# An antibody interface on a HicB family antitoxin

A helical leucine stood out among the largely acidic and polar residues of the binding site, surrounded in the starting model by antibody tyrosines and a lysine. It belonged to the target, a bacterial HicB family antitoxin from a type II toxin-antitoxin system. All structures and binding outcomes described here were computed predictions, not laboratory measurements.

Target sequence: MSMSLKENIQAIIHRGEQQGYVAECLDINVVTQGETLDDVVYNLQEAVALHLEDENLTEFGLIDHPSILIKFELKFDSVPFLK

Starting antibody Fv: VH: QVQLQQSDAELVKPGASVKISCKASGYTLRFPEIHWVKQKPEQGLEWIGYIRVRSGTTKYNEKFKGKATLTADKSSSTAYMQLNSLTSEDSAVYFCKMMYKNYWGQGTTLTVSS VL: DIVMTQSQKFMSTSLGNRVSVTCKASQNVNKILAWFQQKPGQSPKTLIYSASARASGVPDRFTGSGSGTDFTLTINNVQSEDLAEYFCQQDYGPPHTFGGGTKLEIK

Antibody residues are marked HC (heavy chain) or LC (light chain) and numbered sequentially along each chain. Unmarked residues belong to the target.

## CDR-H2 and CDR-L3

The first design changed HC threonine 57 to tyrosine and was predicted to bind worse than the starting antibody. The threonine, in CDR-H2, had made no consistent target contact, and the tyrosine could not be placed reliably, so the contacts offered no explanation. The starting antibody remained the running best.

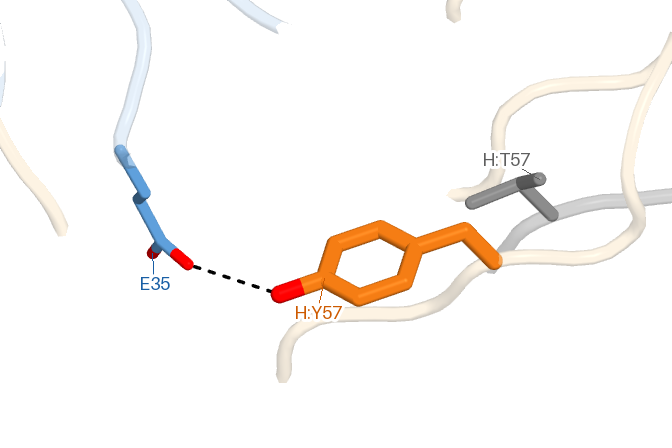
HC threonine 57 to tyrosine is shown near Glu35, with the old side chain gray, the new one orange and the target blue. These views use one predicted model apiece and draw its polar contacts as dashes; the description keeps to bonds found in a majority of the models.

Mutating LC aspartate 91 to tyrosine strengthened the modelled interaction, and this design became the running best. The aspartate, in CDR-L3, had only grazed Gln33, whereas the tyrosine hydrogen-bonded to it through its own backbone. Elsewhere, HC Lys101 gained a salt bridge with Glu53, LC Lys31 settled against Val31, and LC Pro94 met Glu35. Removing a negative charge near an acidic target may have helped, as may a better seating of the loop.

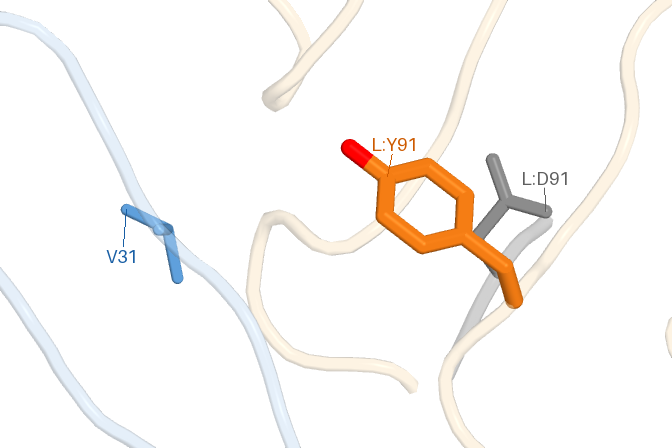
LC aspartate 91 to tyrosine is shown with target Val31.

On this new background, HC threonine 57 to tyrosine was tried again and scored below the running best. The ring only brushed Asp39, while the salt bridge between HC Lys101 and Glu53 disappeared. The added bulk apparently gained too little in return, and the threonine was retained.

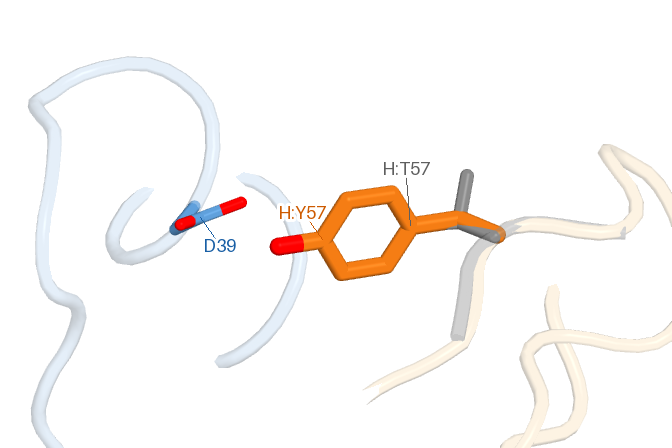
HC threonine 57 to tyrosine is shown with target Asp39.

## CDR-L1 and the target strands

With LC asparagine 30 changed to tyrosine, the next design was predicted to bind far better, and the mutation was carried forward. The asparagine had made only glancing contact with His14, Val22, Glu24 and Val31. The tyrosine lay against His14, Gly16 and Val22 and hydrogen-bonded to the Glu17 backbone, while LC Tyr92 moved its hydrogen bond from that backbone to the backbone of Gln19. Glycine leaves room for a flat ring to approach, and the tyrosine probably covered a surface that asparagine was too small to fill.

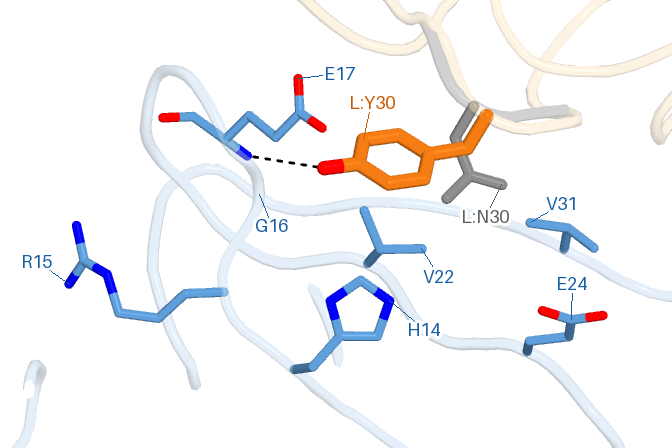
LC asparagine 30 to tyrosine is shown among target His14, Gly16, Glu17 and Val22.

Changing LC tyrosine 30 to aspartate made the modelled interaction far weaker, so the tyrosine stayed. Aspartate scarcely reached His14, Val22 and Val31, and both LC Ile32 and LC Tyr92 lost their packing against Val22, although the latter regained its bond to the Glu17 backbone. The ring therefore seemed to support its neighbours as well. A carboxylate near Glu17 and Glu24 may have added repulsion.

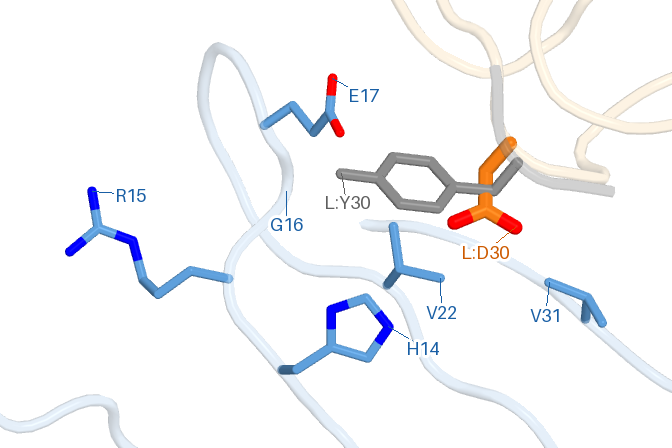
LC tyrosine 30 to aspartate is shown with target His14, Glu17, Val22 and Val31.

A design combining LC asparagine 28 to threonine, LC tyrosine 30 to phenylalanine and LC proline 94 to leucine was inferior by the score and was set aside. Phenylalanine preserved the aromatic packing but lacked the hydrogen bond to the Glu17 backbone, to which LC Tyr92 returned. Threonine still touched Glu17 without hydrogen-bonding to it, and leucine rested on Glu35 as proline had. The lost polar contacts were a plausible cause, although no mutation was tested separately.

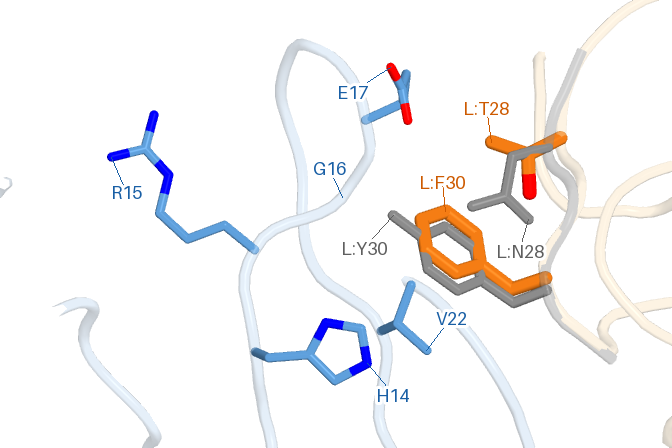
LC tyrosine 30 to phenylalanine and LC asparagine 28 to threonine are shown with target His14, Gly16, Glu17 and Val22.

## CDR-H1 and the target helix

Together, HC glutamate 33 to leucine, LC asparagine 28 to lysine and LC tyrosine 91 to leucine were predicted to destabilize the complex. HC Leu33 kept the backbone hydrogen bond to Glu46 and removed a negative charge beside it. However, LC Lys28 lost the hydrogen bond to Glu17, LC Leu91 lost the one to Gln33, and packing against Val31 and Glu35 thinned. These losses may have outweighed the charge relief and new CDR-H3 contacts with Val31 and His51. None of the mutations was kept.

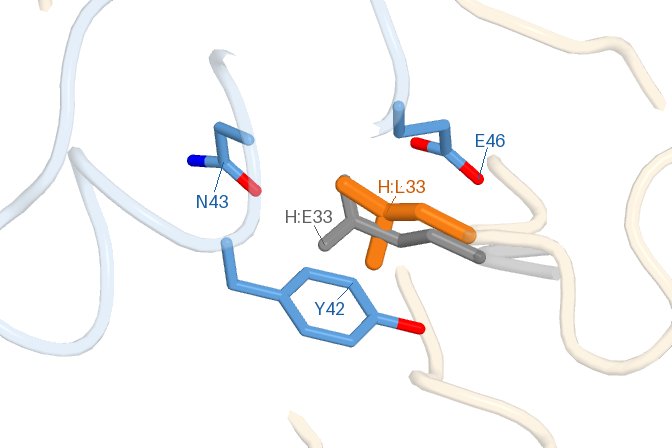
HC glutamate 33 to leucine is shown with target Tyr42, Asn43 and Glu46.

HC threonine 28 to serine scored about level with the running best and was not adopted. Neither residue engaged the target consistently. Packing of HC Phe31 on Tyr42 and of LC Pro94 on Glu35 lapsed without evident cost.

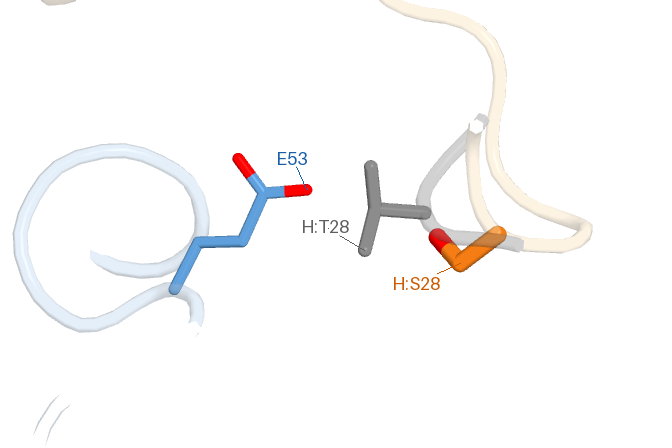
HC threonine 28 to serine is shown with target Glu53.

The next design joined HC proline 32 to leucine, HC glutamate 33 to asparagine and HC threonine 57 to tyrosine, and it scored above the running best. Where proline had only skimmed the helix, the backbone of HC Leu32 hydrogen-bonded to Tyr42. HC Asn33 retained the backbone bond to Glu46, packed against that residue and added hydrogen bonds to Asn43 and Glu46, so a neutral amide now occupied the place of a like charge. Farther away, LC Ser56 bonded to Glu55 and HC Lys101 packed against His51.

HC Tyr57 found no lasting contact and had been unfavourable alone, which suggested that the benefit came from CDR-H1, although the two mutations there could not be separated. All three were carried forward.

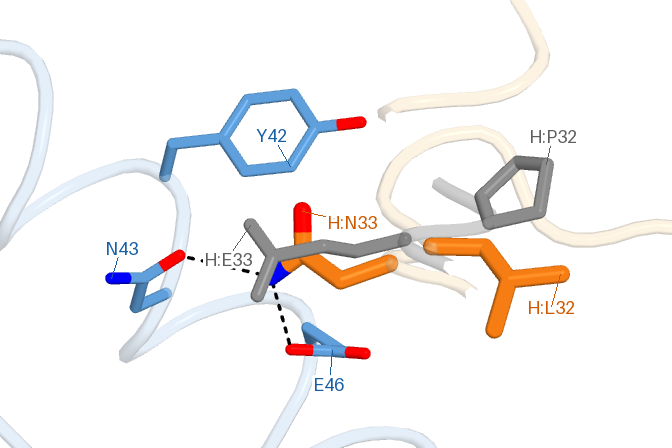
HC glutamate 33 to asparagine and HC proline 32 to leucine are shown with target Tyr42, Asn43 and Glu46.

The modelled interaction weakened when HC phenylalanine 31 to asparagine, HC tyrosine 50 to tryptophan and LC histidine 96 to asparagine were combined. HC Asn31 still touched Tyr42 and Glu46 and exchanged packing on Gln45 for a hydrogen bond. The tryptophan hardly reached Asn43, LC Asn96 lost a faint contact with Gln33, and LC Ser56 released Glu55. Losing the aromatic surface against the helix was one possible cause, and the design was dropped.

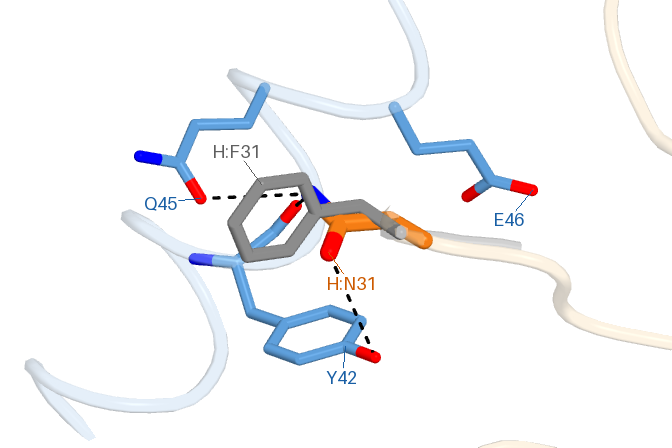
HC phenylalanine 31 to asparagine is shown with target Tyr42, Gln45 and Glu46.

HC threonine 28 to serine, repeated in the remodelled loop, left predicted binding essentially unchanged. Again neither side chain held a target contact, so the methyl group appeared to matter little. The threonine stayed.

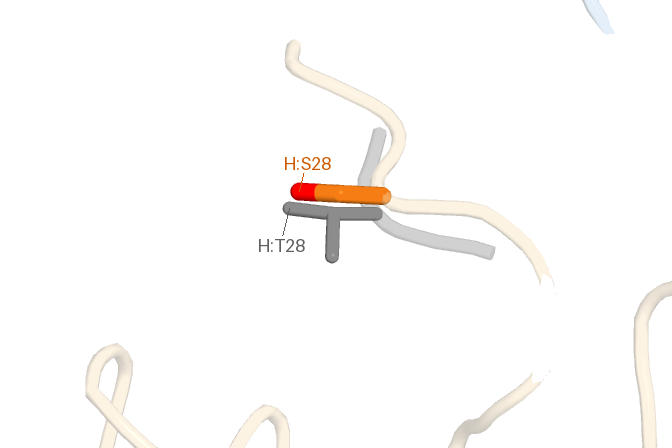
HC threonine 28 to serine is shown with no target residue close enough to draw.

## Loops across the strands and helix

LC isoleucine 32 to valine was about equal by the score and was not retained. The shorter side chain kept Thr32 and Gln33 but no longer reached Val22 or Val31, while LC Pro94 regained contact with Glu35. This CDR-L1 position seemed to tolerate a smaller branched hydrophobic residue.

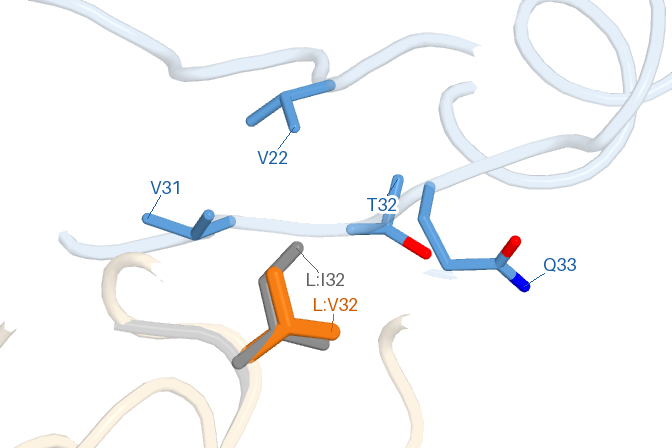
LC isoleucine 32 to valine is shown with target Val22, Val31, Thr32 and Gln33.

A design carrying HC phenylalanine 31 to serine, HC asparagine 33 to arginine and HC arginine 52 to methionine was predicted to bind worse and was discarded. HC Arg33 formed a salt bridge with Glu46 but lost the backbone hydrogen bond there. Methionine kept the packing on Tyr42 while giving up the salt bridge to Asp39, and serine preserved almost none of the ring's contacts. LC Tyr91 also lost its bond to Gln33. The new charge pair apparently could not repay these combined losses.

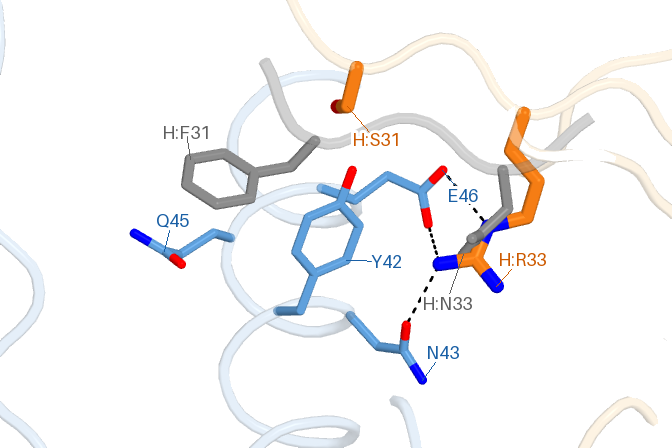
HC asparagine 33 to arginine and HC phenylalanine 31 to serine are shown with target Tyr42, Asn43, Gln45 and Glu46.

Combining HC phenylalanine 31 to tyrosine, LC asparagine 28 to histidine and LC serine 50 to tryptophan gave a design that scored far below the running best. The tyrosine kept the helix packing and added a hydrogen bond to Gln45, whereas the histidine lost the one to Glu17. In CDR-L2, tryptophan retained the serine's contacts with Val30 and Val31 and spread onto Asn29, Ala47 and His51. Around it, LC Lys31 lost packing on Val31, LC Tyr49 lost packing on His51, and LC Ser52 lost its bond to Asn29. The indole may have displaced well-fitted neighbours, although its effect was not isolated. None of these mutations was adopted.

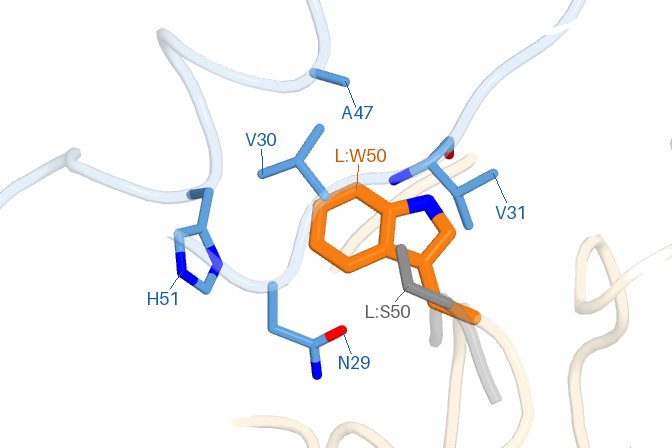
LC serine 50 to tryptophan is shown with target Asn29, Val30, Val31, Ala47 and His51.

Mutating HC methionine 99 to glutamine made no appreciable difference to the modelled interaction. Despite lying in CDR-H3, neither residue made sustained contact with the target, and the methionine was retained.

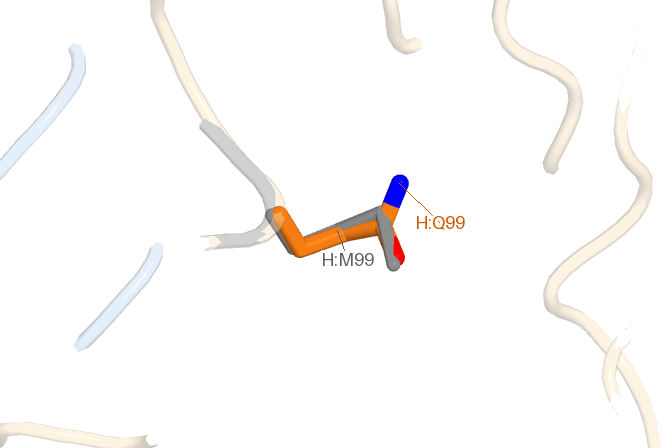
HC methionine 99 to glutamine is shown with no target residue within drawing range.

## The interface as a whole

The best design overall carried HC Leu32, HC Asn33, HC Tyr57, LC Tyr30 and LC Tyr91. Its interface was modelled with confidence, and it was predicted to bind far better than the starting antibody.

Final sequence: VH: QVQLQQSDAELVKPGASVKISCKASGYTLRFLNIHWVKQKPEQGLEWIGYIRVRSGYTKYNEKFKGKATLTADKSSSTAYMQLNSLTSEDSAVYFCKMMYKNYWGQGTTLTVSS VL: DIVMTQSQKFMSTSLGNRVSVTCKASQNVYKILAWFQQKPGQSPKTLIYSASARASGVPDRFTGSGSGTDFTLTINNVQSEDLAEYFCQQYYGPPHTFGGGTKLEIK

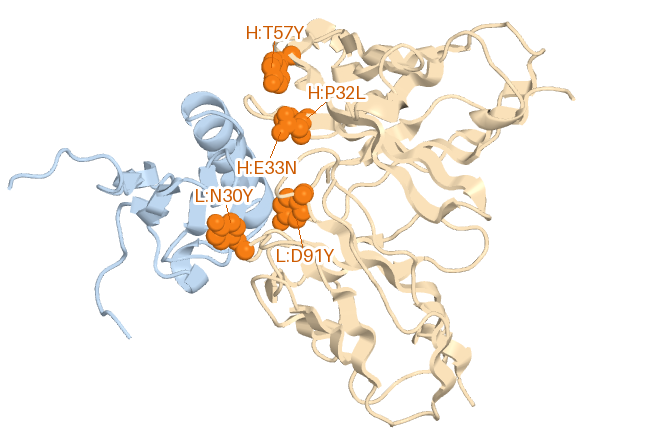
The final complex is shown with the target pale blue, the antibody pale orange and the side chains that differ from the start as orange spheres.

The predictions most clearly favoured tyrosine at LC 30, with its ring over His14, Gly16 and Val22 and a hydrogen bond to the Glu17 backbone. They also preferred tyrosine to aspartate at LC 91, beside Gln33. Less directly, the combined mutations supported a hydrogen-bonding asparagine at LC 28, an aromatic ring at HC 31, and leucine followed by a neutral amide at HC 32 and 33 against the helix.

The modelled interface also rested on positive charges, with HC Arg52, HC Lys59 and HC Lys101 paired with Asp39, Glu35 and Glu55, and on HC Met98 and HC Tyr100 covering the helical Leu50. Of these, only HC Arg52 was varied. The predictions argued against aspartate at LC 30 or 91, tyrosine at HC 57 on its own, and probably against a bulky residue at LC 50 or any sacrifice of the CDR-L1 hydrogen bonds to Glu17.